Tuning a minibinder against a pyridoxamine 5'-phosphate oxidase family protein

The target was a pyridoxamine 5'-phosphate oxidase family protein, or possibly one domain of it, from an unclassified Phenylobacterium.

Target sequence: MSEKLTDDVLELLEGRHDMTLASLLPDGGPHAVVVSYASRGLSLYFGCDPSSQKAANIARDPRVAITITSPYSDWSQIRGLAISGHARRLNGEAAERAAECFMKKFDEIAQYITTGAEIALFEIVIQRVSLLDYRRGFGHVARGRASSRQDGGLTWDDAAASA

The binder was a helical miniprotein of 93 residues.

Starting design: SEKKLKKKRKIALKHTPNIIKTVESLDTSTKKGREKAEFLTKIAAFLYLRGYGESMTKEEKDFVAAIRKGKMKTKKEQLKAIEKLLEIAKRYQ

In silico complex, binder last:
């Protein structure tokens, strides 16, 4: 059960290209924009202009939330992710690994990262996940948390509480 | 597949001139310029590994690995390394 839920999260992450990224404005208000992302397992990455509003927001307060949705033809097929956690800016080898993840996912990305323009690369460290999956029932939500490093992956709340 | 391999090779070859031009233009007297030049050189190595890695000899793979480990320290070394990646690609059309 728990392994299937984690696999469903990984499938959604691998199968989508864009996410809505929420961050905190200086007055604490919400800021939300769509960004392209890459992932390797539960490690999520995005890039942006270092002078952008989202980069400034994260530098001040690293708390973020994201959503990822899947297209559907009817409501019984609704699937999506809501993730909360924090973003951290990547440098050195970690930034190189993130760039490689992007190049594996997006053939077009090379033209944007081979310029002299500065790019800020970020990792989103997952704390909590909500998996919406109406194939399991109308309104079905499973809730999980990042597990300890020893366990890896996600620890899921009791399925009875999710119904 | 052969289609996906051809595409990876095309991407490597397509972007190499811009990578060379960009590395040439960077001010490597600064830390930011040196870091960007190293980053771009390693990106070039990754693109060629993706497109040609299955065909490369051990010596060629070792050379790519050296780039990825940051062994090319100066702009001159980095540009020569990128040129050598092009030469390796010529062997495999």
């Amino acid at each position: 059960m728990s392994e299937k839920l984690t696999d469903d999260v990984l499938e959604l992450l691998e199968g989508r290209h864009d996410m809505t990224l929420a961050s905190l404005l200086p007055d604490g208000g919400p800021h939300a924009v769509v960004v392209s992302y890459a992932s390797r397992g539960l490690s999520l990455y995005f890039g942006c202009d270092p002078s952008s509003q989202k980069a400034a927001n994260i530098a001040r307060d690293p708390r973020v939330a994201i959503t990822i949705t899947s297209p559907y033809s009817d409501w019984s097929q609704i699937r999506g992710l809501a993730i909360s956690g924090h973003a951290r800016r990547l440098n050195g080898e970690a930034a190189e690994r993130a760039a490689e993840c992007f190049m594996k996912k997006f053939d077009e990305i090379a033209q944007y990262i081979t310029t002299g323009a500065e790019i800020a690369l970020f990792e989103i460290v997952i704390q909590r996940v909500s998996l919406l999956d109406y194939r399991r029932g109308f309104g079905h939500v499973a809730r999980g948390r990042a597990s300890s490093r020893q366990d890896g992956g996600l620890t899921w709340d009791d399925a009875a509480a999710s119904a | 597949s052969e289609k996906k391999l051809k595409k990876k090779r095309k991407i490597a070859l397509k972007h190499t001139p811009n990578i060379i031009k960009t590395v040439e233009s960077l001010d490597t007297s600064t830390k930011k310029g040196r870091e960007k030049a190293e980053f771009l050189t390693k990106i070039a190595a990754f693109l060629y590994l993706r497109g040609y890695g299955e065909s490369m000899t051990k010596e060629e793979k070792d050379f790519v690995a050296a780039i990825r480990k940051g062994k090319m320290k100066t702009k001159k070394e980095q540009l020569k390394a990128i040129e050598k990646l092009l030469e390796i690609a010529k062997r495999y059309q």

The site ran from target E96 to E118. One helical stretch presented E96, R97, A99, E100, M103 and K104, a loop carried D107, and a second helical stretch supplied A110, Q111, I113, T114 and T115, followed by a loop with G116, A117 and E118. The surface thus mixed hydrophobic side chains with acidic ones and exposed backbone.

All structures and changes in binding described here came from computation, not experiment. Each mutant was built on the running best, initially the starting design, and compared with it.

1. N18D+F39L ranked far worse. In binder helix 1, N18 had hydrogen-bonded to the backbone of target T114, while F39 in helix 2 had rested on target E96 and A99. The mutant could not be placed reliably, so its contacts were unknown. Aspartate lacks asparagine's hydrogen-bond donor and leucine covers less surface than phenylalanine, so either change may have hurt.

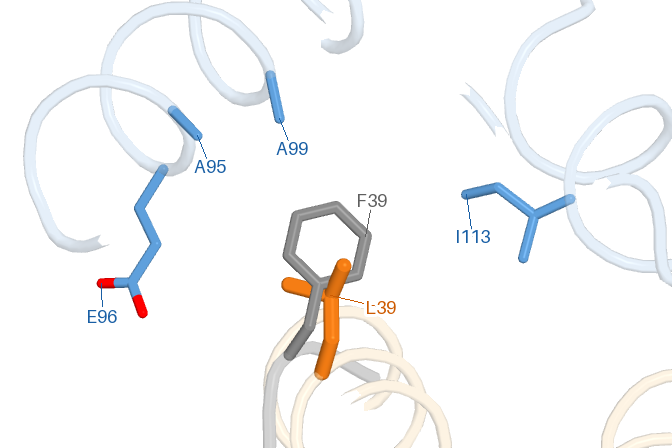
F39L is shown near target A95, E96, A99 and I113, with the old side chain in gray, the new one in orange and target residues in blue. Each close-up shows one of several predicted models, with close polar atoms joined by dashes; some don't hold up in repeat predictions, and the text doesn't count them.

2. I11V+N18A, both in helix 1, also ranked far below the starting design. Binder I11 had leaned on target D107, but the shorter valine only grazed A110. Alanine could not make the side-chain hydrogen bond to target T114 and hardly reached that residue. Binder K36 also lost its bond to the T115 backbone. Trimming both side chains probably loosened the fit of this helix.

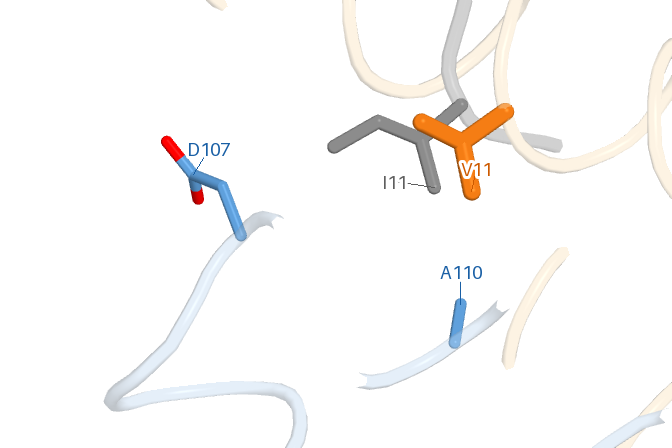
I11V is shown with target D107 and A110.

3. With I11M+L40W, the design ranked far worse. Binder I11 had lain against target D107, and L40, in helix 2, against T114. No trustworthy complex emerged. Tryptophan may have been too bulky for the space beside T114, although the flexible methionine could have contributed.

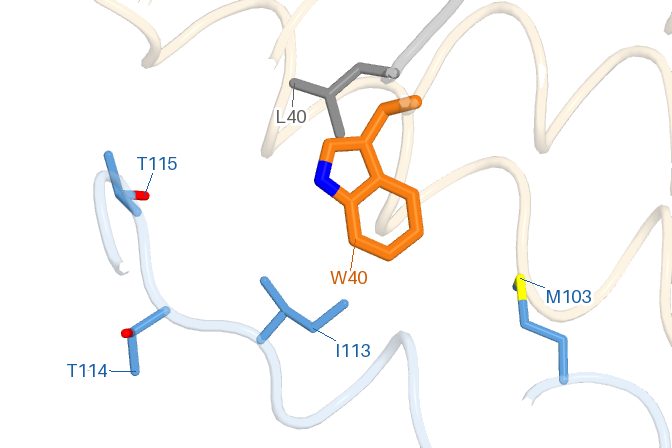
L40W appears beside target M103, I113, T114 and T115.

4. N18R+T22K, in helix 1, ranked about the same, and the starting design was retained. Arginine traded the bond to target T114's backbone for hydrogen bonds to the Q111 backbone and to T114, and lay along T114 and T115. Lysine settled against target G116, which threonine had only brushed. Binder K36 again lost its bond to T115, suggesting that this loss alone did not explain mutant 2. Position 18 seemed to tolerate a longer hydrogen-bond donor, but the new contacts brought no predicted gain.

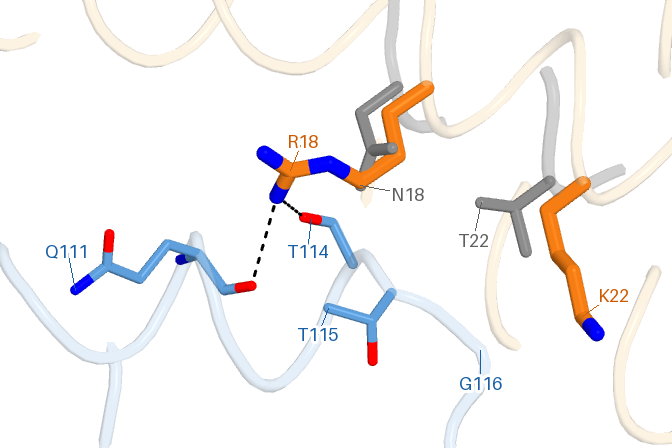
N18R and T22K are drawn with target Q111, T114, T115 and G116.

5. K36P+R68F ranked far worse. Binder K36, in helix 2, had lain over target G116 and bonded to the backbone of T115 and A117. R68, in helix 3, had formed a salt bridge with target E100, close to the like-charged R97. The mutant's position was too uncertain to interpret. Neither new side chain can donate a hydrogen bond, and proline may also have distorted the helix.

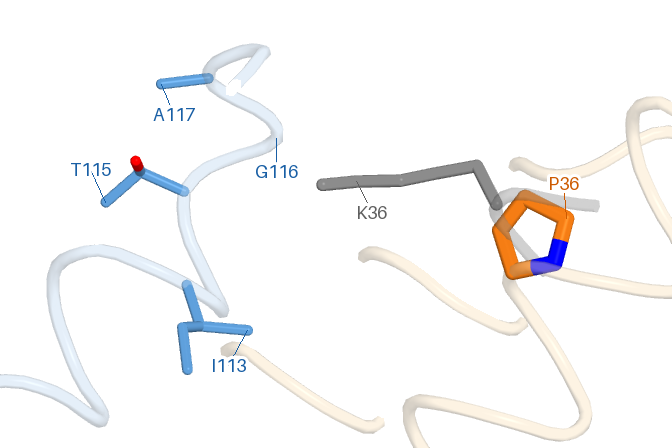
K36P is shown near target I113, T115, G116 and A117.

6. For K7R+I11F+L40M, the ranking was again far worse. In helix 1, binder K7 had formed a salt bridge with target D107, which arginine scarcely touched despite having the same charge. F11 contacted D107 and A110, and M40 stayed on T114. Elsewhere, binder T22 gained contact with G116, but L47 left M103 and K36 lost its T115 bond. The larger ring at position 11 may have shifted the binder at the expense of the salt bridge and hydrophobic packing.

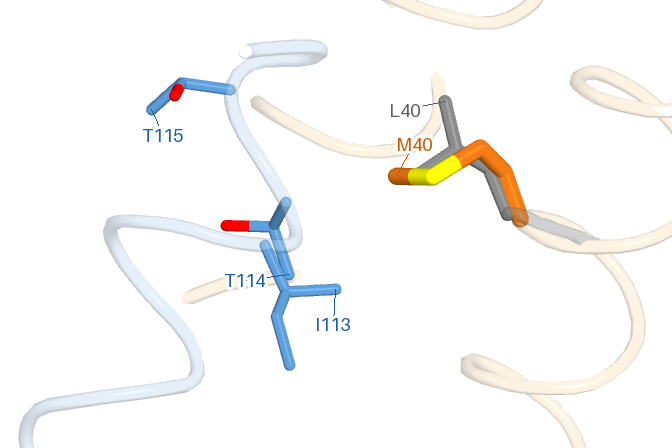
L40M is drawn alongside target I113, T114 and T115.

7. I19W+F46M ranked far behind the running best. Binder I19, in helix 1, had touched target T114, and F46, in helix 2, had spread across E100, M103 and K104. The prediction did not settle on a dependable arrangement. Crowding near T114 and removal of the flat ring over M103 were both plausible causes.

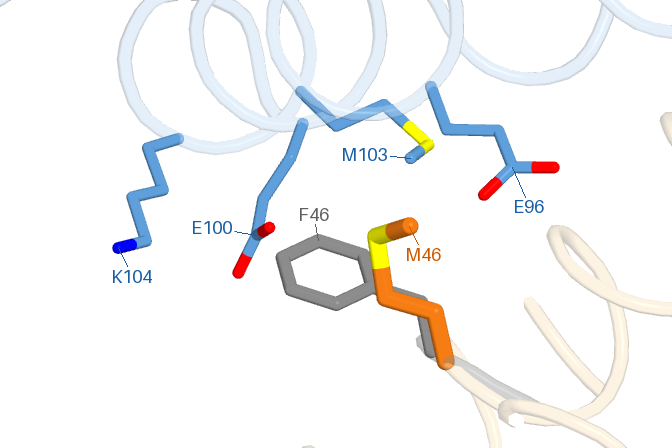
F46M is shown with target E96, E100, M103 and K104.

8. T22D+F39W+F46N ranked far worse too, with no reliable placement to examine. Binder T22 had sat at the edge of target T114 to G116, while F39 and F46 had covered the stretch from E96 to K104. The mutant brought a negative charge near exposed backbone, enlarged one ring and replaced the other with a small polar group. Their effects could not be separated.

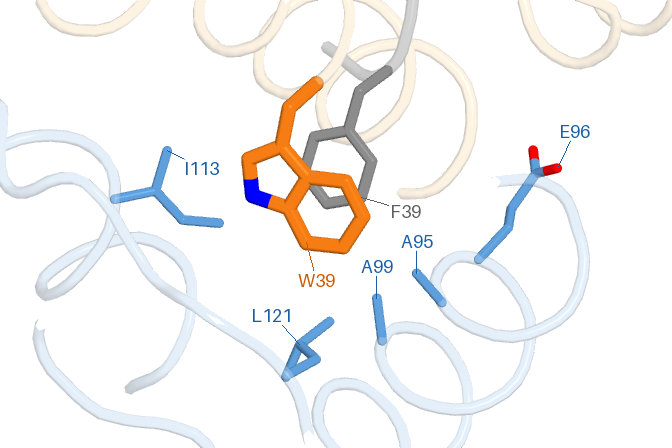
F39W appears among target A95, E96, A99, I113 and L121.

9. F39H+L40F+R50E, all in helix 2, ranked worse. Histidine lost phenylalanine's contact with target A99 and only skimmed E96, while F40 touched G116 as well as T114. E50 lay against target K104, giving up arginine's hydrogen bond to the M103 backbone. Binder K32 lost its salt bridge to E118, and K36 lost its contacts with T115 and G116. Poorer packing at position 39 and a loosened hold on the target loop offered possible explanations.

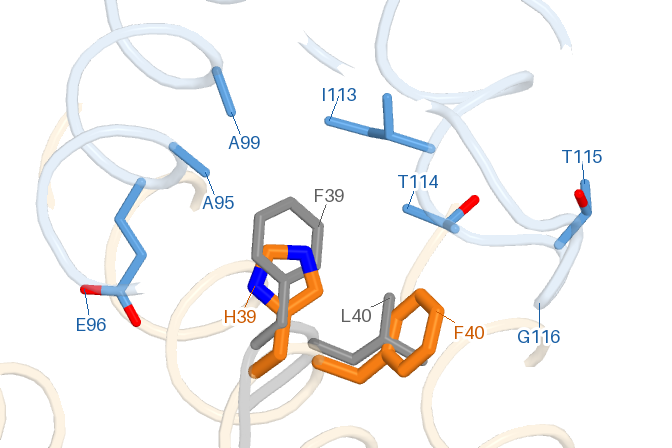
F39H and L40F are shown with target E96, A99, I113, T114 and G116.

10. H15N+P17K+T57S ranked better and became the running best. In helix 1, binder H15 had rested against target A110 and Q111. Asparagine kept A110, reached T114, and hydrogen-bonded to both T114 and the Q111 backbone, although binder I43 lost contact with I113. Position 17 and loop position 57 had no consistent target contact before or after. The small amide's new bonds were the most visible explanation, but removing a proline from helix 1 may also have helped.

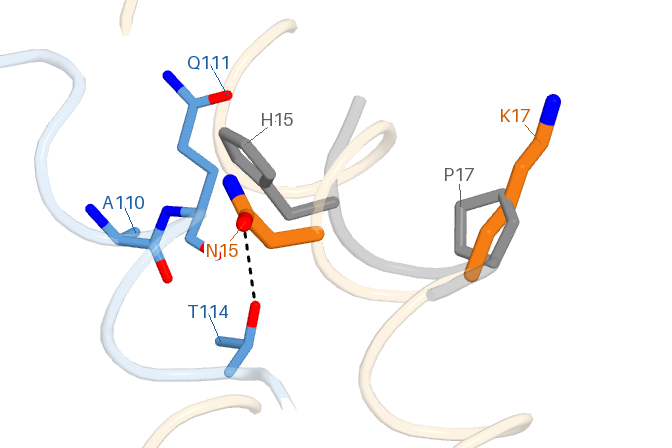
H15N and P17K are shown with target A110, Q111 and T114.

11. K14R+L40A ranked below the new running best. In helix 1, binder K14 had only brushed target Q111, whereas arginine formed a salt bridge with E108. In helix 2, alanine barely reached T114. Binder T22 and I43 gained contacts with T115 and T114, respectively, and K36 moved its backbone bond from A117 to G116, but N15 lost both its bond and its packing with T114. The added salt bridge apparently could not offset the rearrangement around that threonine.

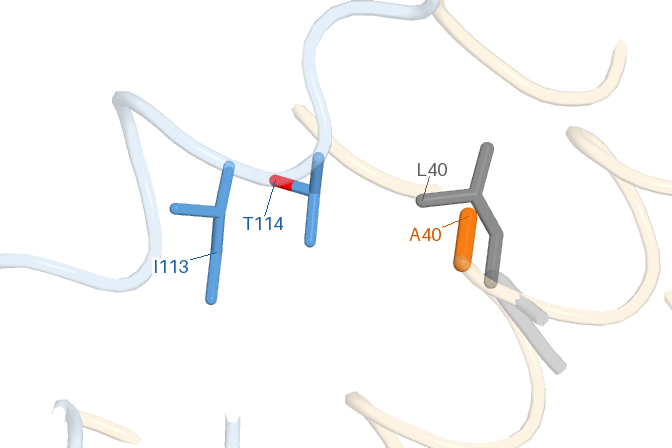
L40A is drawn next to target I113 and T114.

12. F46D+L47Y ranked far worse and yielded no credible complex. These neighbors in binder helix 2 had both covered target M103, with F46 also spanning E100 and K104. Aspartate would put a negative charge beside E100 and a hydrophobic methionine, while tyrosine would need more room than leucine. Either could have disrupted this patch.

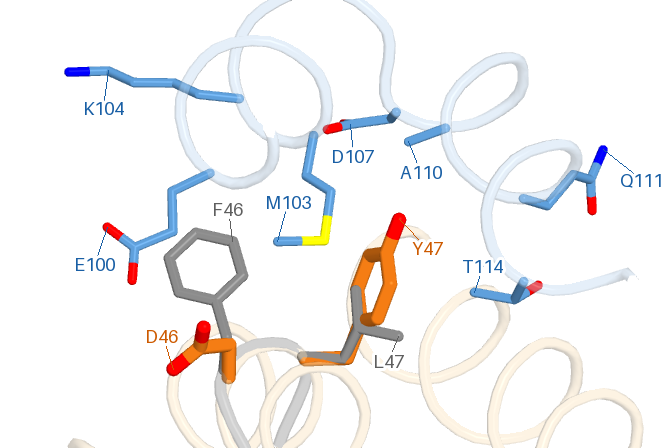
L47Y and F46D are shown with target E100, M103, K104, D107 and A110.

13. With I19V+R50E, the design ranked better, and both mutations were carried forward. In helix 1, the smaller valine stayed against target T114. In helix 2, R50 had bonded to the M103 backbone and leaned on K104, whereas glutamate only grazed K104. Binder K14 gained a hydrogen bond to Q111, and N18 gained a bond and packing with T114, though L40 slipped off that residue. Valine may have let helix 1 seat more closely. Since R50E had also appeared in the lower-ranked mutant 9, its own contribution remained unclear.

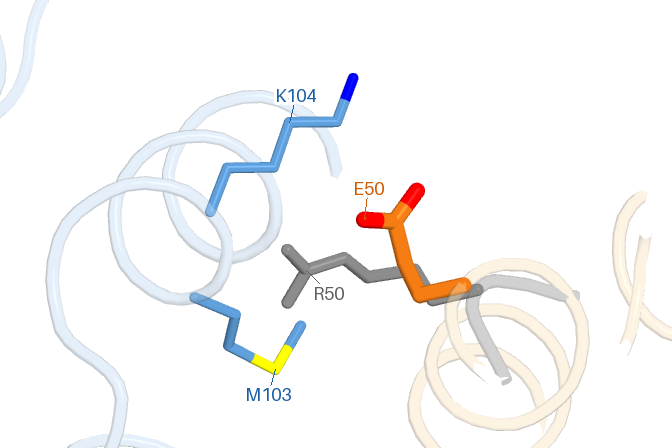
R50E is shown beside target M103 and K104.

14. K7F+F46W+E50M ranked worse. Binder F7 still touched target D107 but could not form lysine's salt bridge. W46 covered E100, M103 and K104 as phenylalanine had, and M50, like glutamate, made only glancing contact with K104. Losing the charge pair was the clearest change, although a cost from the larger ring could not be excluded.

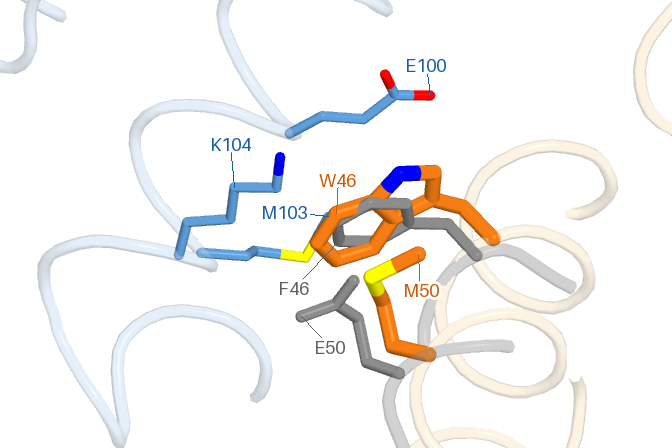
F46W and E50M appear with target E100, M103 and K104.

15. I43V+R68H ranked better and was kept. In helix 2, valine contacted target M103 and I113, as isoleucine had in the running best. In helix 3, histidine replaced the salt bridge to target E100 with a hydrogen bond, and binder E50 moved onto K104. Histidine is usually uncharged, so it may have relieved repulsion from target R97 while still engaging E100. Valine may also have eased the fit, and neither mutation was tested alone.

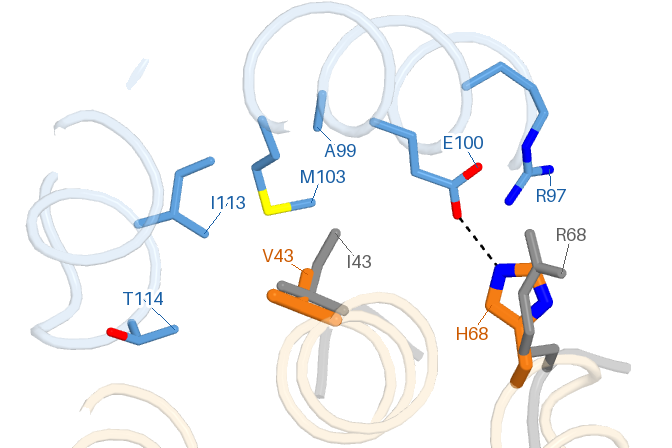
I43V and R68H are drawn with target R97, E100, M103 and I113.

The best design overall came from mutant 15 and carried H15N+P17K+I19V+I43V+R50E+T57S+R68H. It ranked far better than the start, and its interface was predicted with confidence.

Final design: SEKKLKKKRKIALKNTKNVIKTVESLDTSTKKGREKAEFLTKVAAFLYLEGYGESMSKEEKDFVAAIHKGKMKTKKEQLKAIEKLLEIAKRYQ

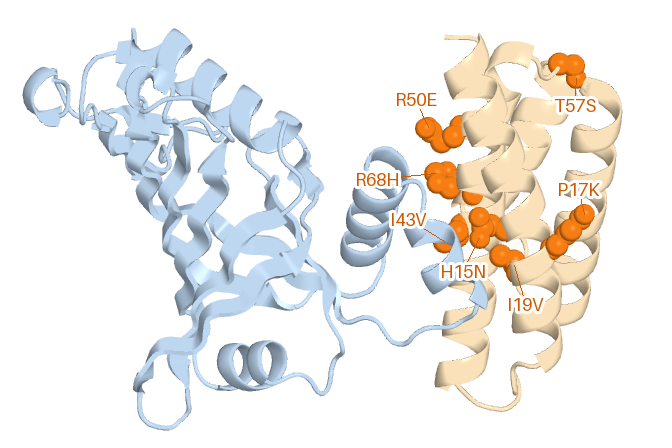
The whole final complex is shown with the target in pale blue, the binder in pale orange and the side chains that differ from the start as orange spheres.

For this target, the predictions favored a hydrophobic center on binder helix 2: F39 over target A99 and I113, F46 across E100, M103 and K104, and aliphatic L40, V43 and L47 around M103 and I113. On helix 1, they favored compact polar side chains, N15, N18 and T22, bonding to target Q111 and T114, with a small hydrophobic V19 alongside and K14 also reaching Q111. Around the rim, binder K7, K32 and K42 paired with target D107, E118 and E96, I11 leaned on D107, K36 bonded to the G116 backbone, and H68 met E100 without a full positive charge near R97.

The changes to avoid, judging from the predictions, were replacing either phenylalanine, altering I11 or L40, adding bulk at position 19, removing the hydrogen-bond donor at 18, losing the D107 salt bridge, and putting proline at 36. Because every mutant combined mutations, these preferences remained inferences about individual positions.